Side-chain requirements of a helical minibinder against an archaeal ABC transporter domain

The site on this target, an ABC transporter domain-containing protein from a Thermoprotei archaeon, posed a problem of mixed chemistry. Its aliphatic and aromatic side chains lay among arginines, lysines and exposed backbone groups, so a binder had to cover nonpolar surface while accommodating positive charge and replacing hydrogen bonds to water. All structures and outcomes described here were computed, and none was tested experimentally.

Target sequence: MIKVEDLWFGYNEEVYVLKGIDFTFNGGILTIIGPNGAGKTTLLKIIGGILKPTRGRVLIDGMDLWKLDGKARIQLRRKIVYVHEKPVLFKGTVIENVAYPLKIRGLKGRKCMEKALKFLKLMEIDYLAEEKASDLSAGQIQLVALARALAAEPKYLLLDEPTSNLDTRRERMVLNLIKHLAKKGKTIIVSSHRRKFIEISEKTLLLNEGRIQAL

Starting sequence of the 92-residue binder: MSEKKKEELRKGLKELMEEIIKDFGEDLGEYMFAIANRMEALAIVEDPNLENHEQNLNELLDEAIANLKDEEKKKKLKELKEKAKEIFKKVK

Backbone model:
Amino acid sequence: MIKVEDLWFGYNEEVYVLKGIDFTFNGGILTIIGPNGAGKTTLLKIIGGILKPTRGRVLIDGMDLWKLDGKARIQLRRKIVYVHEKPVLFKGTVIENVAYPLKIRGLKGRKCMEKALKFLKLMEIDYLAEEKASDLSAGQIQLVALARALAAEPKYLLLDEPTSNLDTRRERMVLNLIKHLAKKGKTIIVSSHRRKFIEISEKTLLLNEGRIQAL
Amino acid sequence: MSEKKKEELRKGLKELMEEIIKDFGEDLGEYMFAIANRMEALAIVEDPNLENHEQNLNELLDEAIANLKDEEKKKKLKELKEKAKEIFKKVK
Repeated sequence: MIKVEDLWFGYNEEVYVLKGIDFTFNGGILTIIGPNGAGKTTLLKIIGGILKPTRGRVLIDGMDLWKLDGKARIQLRRKIVYVHEKPVLFKGTVIENVAYPLKIRGLKGRKCMEKALKFLKLMEIDYLAEEKASDLSAGQIQLVALARALAAEPKYLLLDEPTSNLDTRRERMVLNLIKHLAKKGKTIIVSSHRRKFIEISEKTLLLNEGRIQAL
Repeated sequence: MSEKKKEELRKGLKELMEEIIKDFGEDLGEYMFAIANRMEALAIVEDPNLENHEQNLNELLDEAIANLKDEEKKKKLKELKEKAKEIFKKVK
């Protein structure tokens, strides 16, 4: 459950990017639409615990991340993965990037690589497993980053323009995957300009100039 | 900021993330994952609040340092935190 209460965010007292955002979302797929510069990325970063709100709060499973102590805070953070539109892959192969979340949680050796390969297969890019991350197209990078995010096994998945560099076939594959993940109990928030995301969502929010507007 | 400064920040944070992963990956556990996700989010500054991003990263690094038991690793991670400060200074 995600609850956003009187959420304001600004870089100074004169300029607010988000201006009194209120909503509740209990599960499934939420799509945030709106023009560039409306505050969509900022809202996702705040829900993801990357940015601290200036005023108001975000509750994830009834908890305010910024009111928790360090141990409880980091445990809540592990439930939430934010994937930026232009994700960063670290030096190494595609499969090493996807295996990384599994390794930090103690999965080792062949079992780790087999599981990482399964996530690459979900994205239909397992043929890239041994390619260097530096050699990928922007669309391939988006798919690898999504596979890596899933390998972290989040409860909450926040996707910022996740198909912006994908062709129609791969966009359809990602849309179908997101529907499947939501049916499996994940809560997914997507920032997109694409009508196709509205069609699969339980809720759509229009964000304009930092405010939620009626559709 | 300028596209040149955005790219300098992106490159610097990516290199720092790779260094932290190499030296601390499993030792930091969930802190490493949170650090990496935040550095990725910082690589693309659509909003101008670089100081908020830097402050939040520094707080997370401080929590991670406090959670290490090995004094030599604490010292090394403190040095990498200073590198992060230099990366932000170059693009301000």

Every substitution was made in the binder, and each mutant was compared with the template, the best design at that point.

(1) The triple mutant E18N/E40L/D47E was predicted to be a far weaker binder. In the template, Glu18 of helix 1 hydrogen-bonded to the backbone of target Lys91, and Glu40 of helix 2 paired with target Arg148. Binder Asp47, in a loop, bonded to target Tyr11, Thr42 and Lys45. The mutant could not be placed reliably on the target, and with three polar anchors altered together, no one substitution could be blamed.

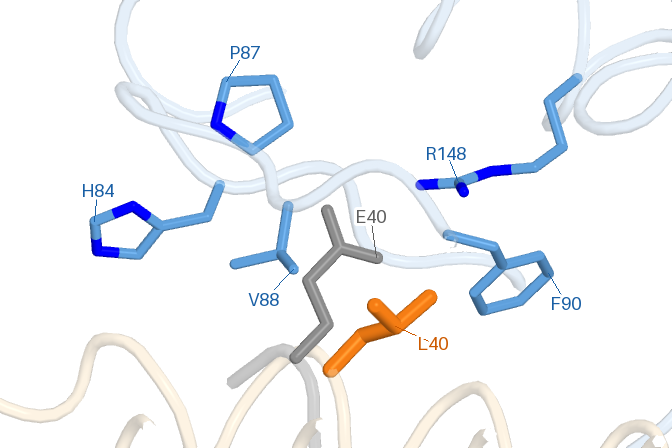
E40L near target Pro87, Val88 and Arg148, with the old side chain in gray, the new one in orange and target residues in blue. In every panel, a dashed line is a polar contact in that particular model; some don't hold up in repeat predictions, and the text doesn't count them.

(2) M32R/F33Q/N37H, all in helix 2, was predicted to be severely deleterious. Binder Met32 had rested on target Tyr100, Phe33 on target Val81, Pro101 and Ala152, and Asn37 had bonded to the backbone of target Tyr82. No dependable binding mode emerged. Making two hydrophobic positions polar was a plausible cause, although the histidine may also have contributed.

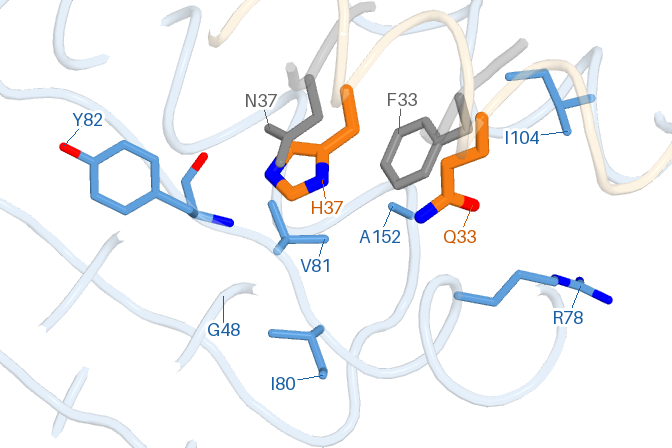
F33Q and N37H near target Val81, Tyr82, Ile104 and Ala152.

(3) E18I alone was predicted to be very harmful. Binder Glu18 had lain against target Phe90 and Lys91 while bonding to the Lys91 backbone, whereas the mutant's position on the target was uncertain. Isoleucine offers no side-chain hydrogen bond, which suggested that this polar link mattered.

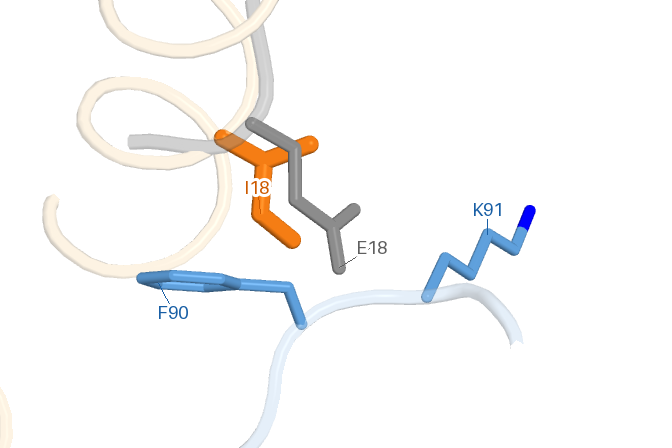
E18I near target Phe90 and Lys91.

(4) With A34S, in helix 2, the design was expected to be a weaker binder. The alanine had only grazed target Ile74 and Arg77, and the serine settled against Arg77. However, binder Glu18 lost its packing with target Lys91, Met32 left target Tyr100, and Asn37 lost its bond to target Tyr82. The hydroxyl may have shifted the seating of the helix.

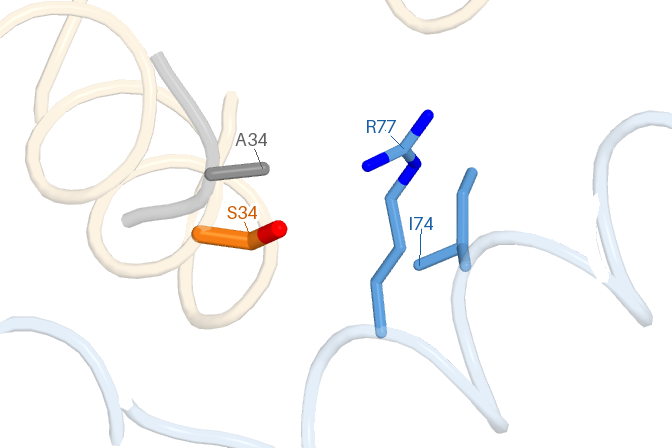
A34S near target Ile74 and Arg77.

(5) E18M was predicted to be strongly deleterious. The contacts of binder Glu18 with target Phe90 and Lys91 gave way to an ill-defined complex. Since flexible methionine fared like branched isoleucine, the missing carboxylate was a likelier explanation than shape.

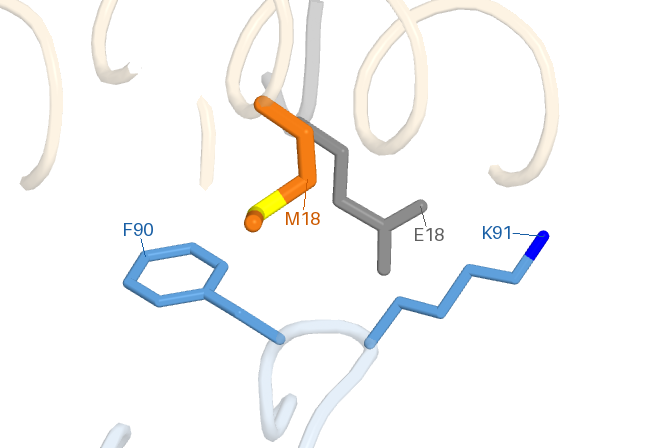
E18M near target Phe90 and Lys91.

(6) The combination R10D/E26A/E40K was expected to yield a much weaker binder. In helix 1, Arg10 had made no persistent contact and Glu26 had only brushed target Lys103. The mutant had no trustworthy placement. Putting lysine where binder Glu40 had paired with target Arg148 would replace attraction with repulsion, a probable cause that was not isolated here.

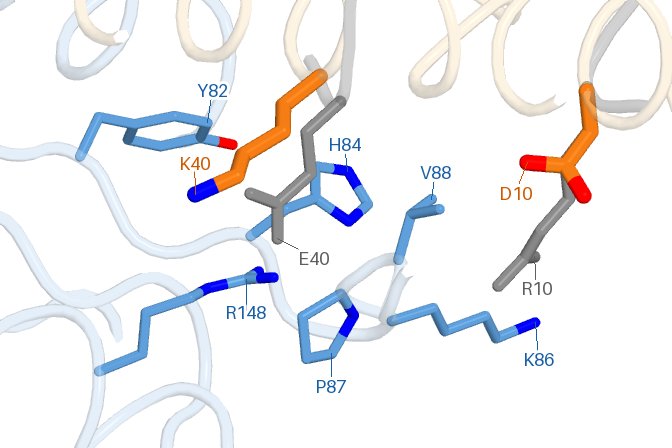
E40K and R10D, laid onto the template's pose, with target Pro87, Val88 and Arg148.

(7) For P48L, the predicted effect was highly harmful. This loop proline had sat against target Tyr11, and the leucine mutant adopted no convincing orientation. Proline both stacks well on aromatic rings and restricts the backbone, so either property might have been missed.

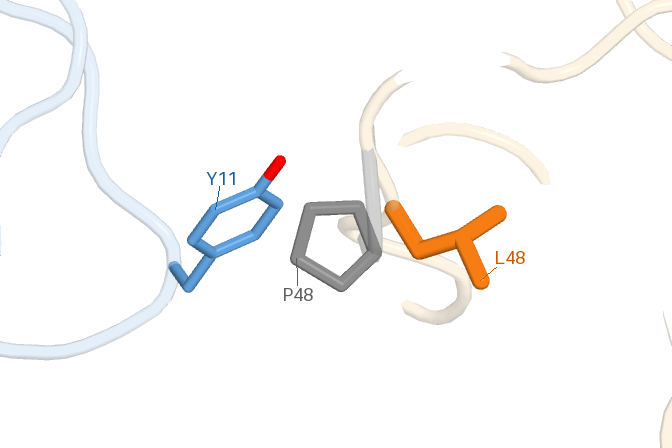
P48L near target Tyr11.

(8) N37Q was predicted to be beneficial and became the template. The glutamine, in helix 2, preserved the hydrogen bond to the backbone of target Tyr82. Binder Glu26 gained a salt bridge with target Lys108, Asn52 bonded to the backbone of target Lys52, and Asn56 met target Trp66. Packing was lost between binder Glu18 and target Lys91, and between binder Ala41 and target Tyr82. The extra methylene perhaps let the binder settle differently while keeping its amide anchored.

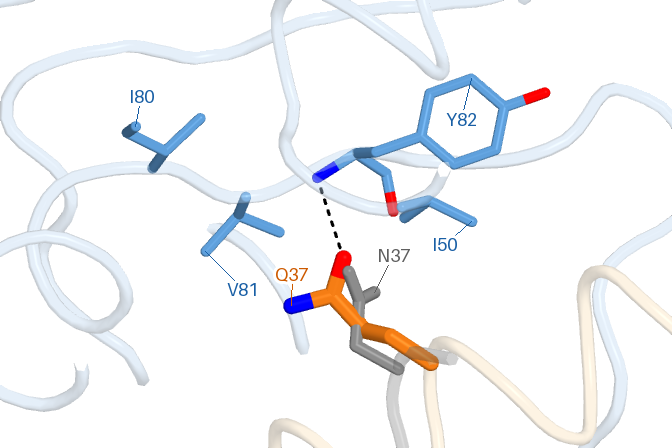
N37Q near target Ile50, Val81 and Tyr82.

(9) The R38L mutant was expected to be a weaker binder. Arg38, in helix 2, had bonded to the backbone of target Gly49 and lain against target Ile50 and Arg77. Leucine kept only the Ile50 contact. The hydrogen bond and longer reach apparently outweighed any repulsion between the two arginines.

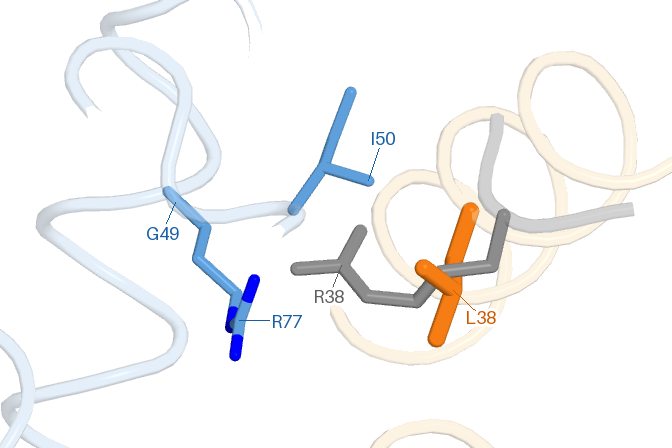
R38L near target Gly49, Ile50 and Arg77.

(10) Together, I44A/N52Q/N56T were predicted to be helpful, and all three were carried forward. The loop residue Ala44 still touched target His84. In helix 3, Gln52 exchanged the asparagine's contacts with target Leu51 and Lys52 for packing on target Phe9 and Tyr11. Thr56 retained the bond to the target Ile50 backbone and the contact with Trp66, and added Leu51, as suits a side chain bearing both hydroxyl and methyl groups. Binder His53 also gained a hydrogen bond to target Lys45, while binder Asp47 and Asn49 each lost an interaction with target Tyr11. The benefit could not be apportioned among the substitutions.

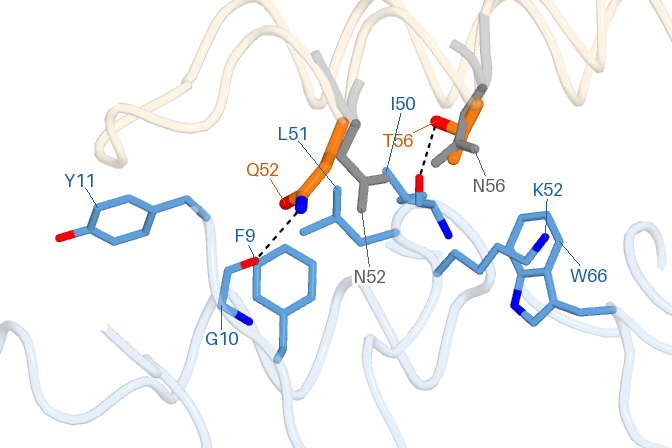
N56T and N52Q near target Phe9, Tyr11, Ile50, Leu51 and Trp66.

(11) E40V was predicted to be severely harmful. Binder Glu40 had lain over target Pro87 and Val88 and formed a salt bridge with Arg148, whereas valine packed only against target Phe90. Binder Met32 also parted from target Tyr100, and Gln37 lost its bond to target Tyr82. Removing the charge seemed to unseat much of helix 2.

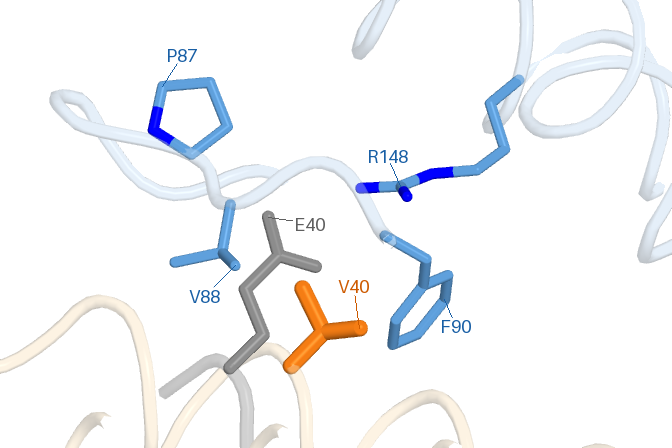
E40V near target Pro87, Val88, Phe90 and Arg148.

(12) Y31M, in helix 2, was predicted to be deleterious. Methionine touched target Ile74 as tyrosine had, but binder Met32 lost its packing and backbone hydrogen bond with target Tyr100, and binder Glu63 no longer packed against target Arg73. The rigid ring may have helped hold these residues in place.

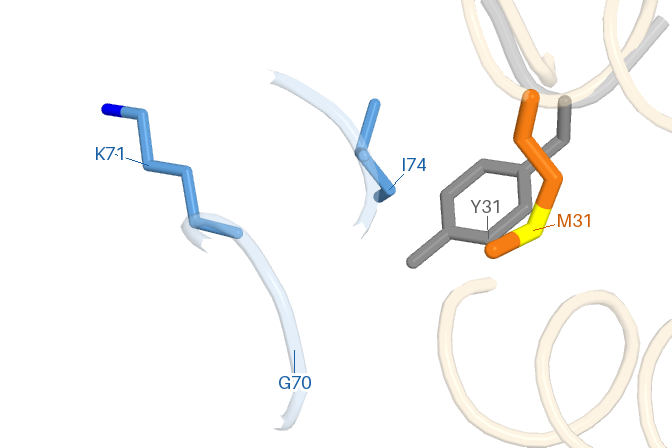
Y31M near target Gly70, Lys71 and Ile74.

(13) The L60V mutant was expected to be a stronger binder and replaced the template. Both side chains, in helix 3, made only marginal contact with target Arg77. Nearby, binder Glu63 gave up its packing on target Arg73 and gained a salt bridge with Arg77. The effect was probably indirect, with the smaller residue leaving room for this ion pair.

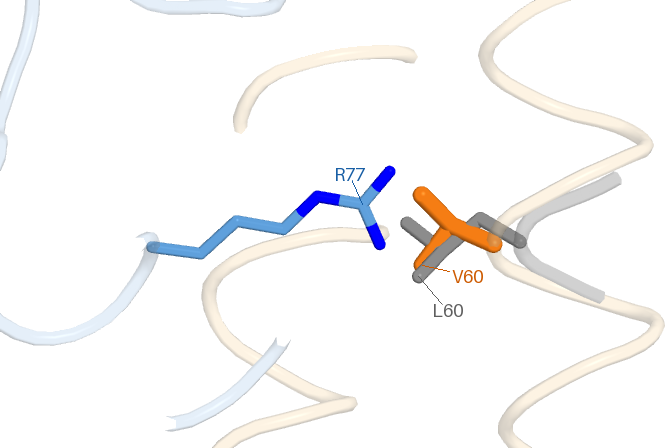
L60V near target Arg77.

(14) A36H was predicted to be neutral and was not retained. The alanine, in helix 2, had no lasting contact, and the histidine merely skimmed target Val88, Phe90 and Arg148. Binder Asn49 lost its contact with target Phe9 at no evident cost.

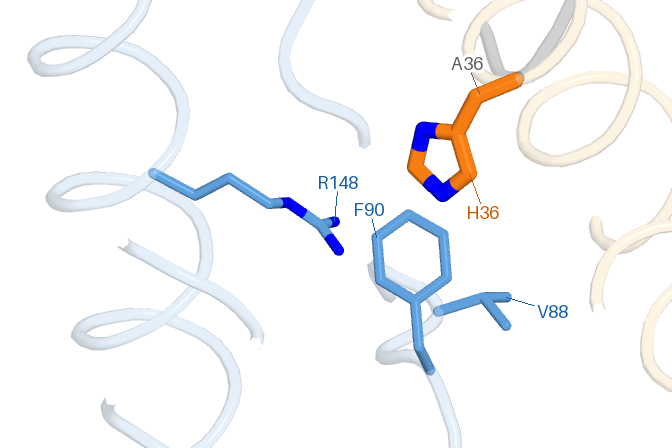
A36H near target Val88, Phe90 and Arg148.

(15) The prediction for N67E was that it would be harmless but no better, so the template stood. The helix 3 asparagine had no regular target partner, and glutamate reached target Lys71 only loosely, apparently too loosely for the opposite charges to matter. Binder Asn49 again left target Phe9.

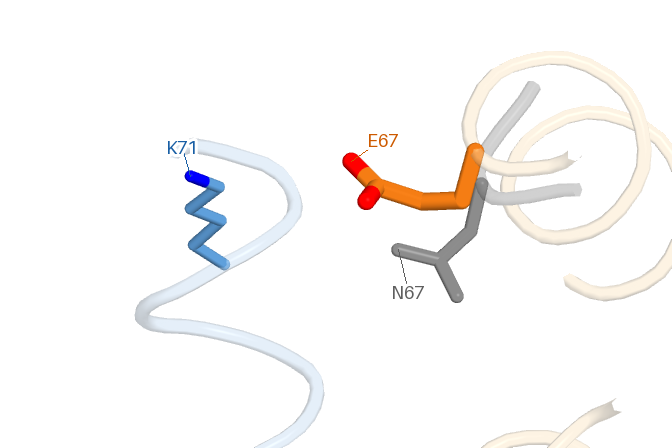
N67E near target Lys71.

(16) E40V, now made in the template carrying Val60, was predicted to be deleterious, though less severely than before. Valine still touched target Val88 but lost the glutamate's bond to its backbone, the contact with Pro87 and the salt bridge with Arg148. Binder Glu18 separated from target Phe90, and Asn49 from target Phe9. In both backgrounds, nonpolar contact seemed a poor replacement for the carboxylate.

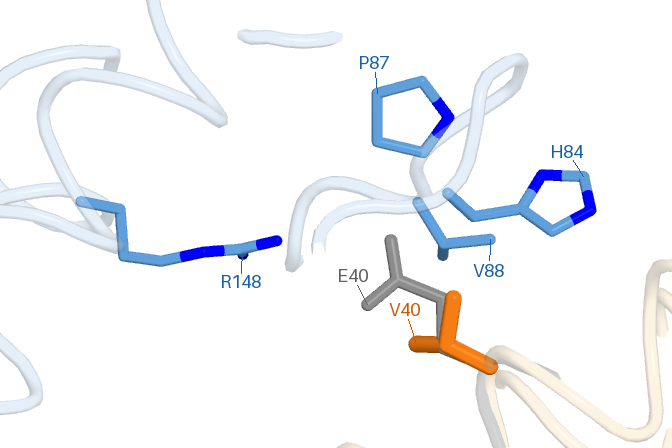
E40V near target His84, Pro87, Val88 and Arg148.

(17) G25P, in helix 1, was predicted to be neutral and was set aside. Glycine had scarcely touched target Ile104, and proline made no consistent contact, while binder Asn49 once more lost target Phe9. The contacts did not explain why so large a backbone restriction was tolerated.

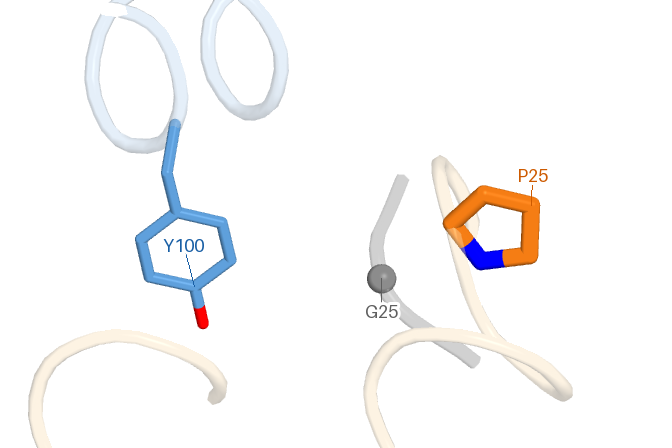
G25P near target Tyr100.

The best design overall was mutant 13, which carried N37Q/I44A/N52Q/N56T/L60V. It was expected to be a far stronger binder than the starting design, and its interface was modelled with confidence.

Final sequence: MSEKKKEELRKGLKELMEEIIKDFGEDLGEYMFAIAQRMEALAAVEDPNLEQHEQTLNEVLDEAIANLKDEEKKKKLKELKEKAKEIFKKVK

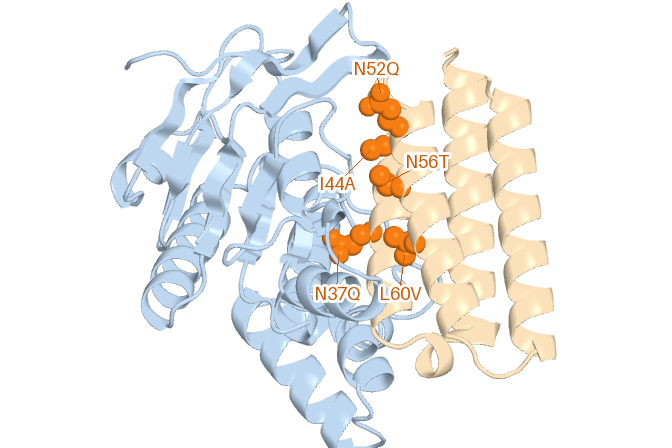
The final complex, with the target in pale blue, the binder in pale orange and side chains that differ from the start as orange spheres.

The predictions favored a binder that combined anchored polar groups with nonpolar packing. They most clearly called for glutamate at binder position 18, facing the target Lys91 backbone, and at 40, facing target Arg148 and the Val88 backbone. Binder Glu30 paired with target Arg78 and Arg105, and Glu63 with target Arg73 and Arg77, although neither was varied. Target backbone groups were best served by binder Gln37 at Tyr82 and Arg38 at Gly49.

For packing, the models preferred the aromatic binder Tyr31 on target Ile74 and Pro48 on target Tyr11. Hydrophobic binder Met32 and Phe33 covered target Tyr100 and Pro101, but were only tested jointly. Helix 3 favored the smaller Val60, and Gln52 and Thr56 in combination with loop Ala44, whereas binder positions 25, 36 and 67 tolerated the substitutions tried. The predictions argued against serine at 34, leucine at 48 and, above all, nonpolar replacements for the charged anchors at 18, 38 and 40.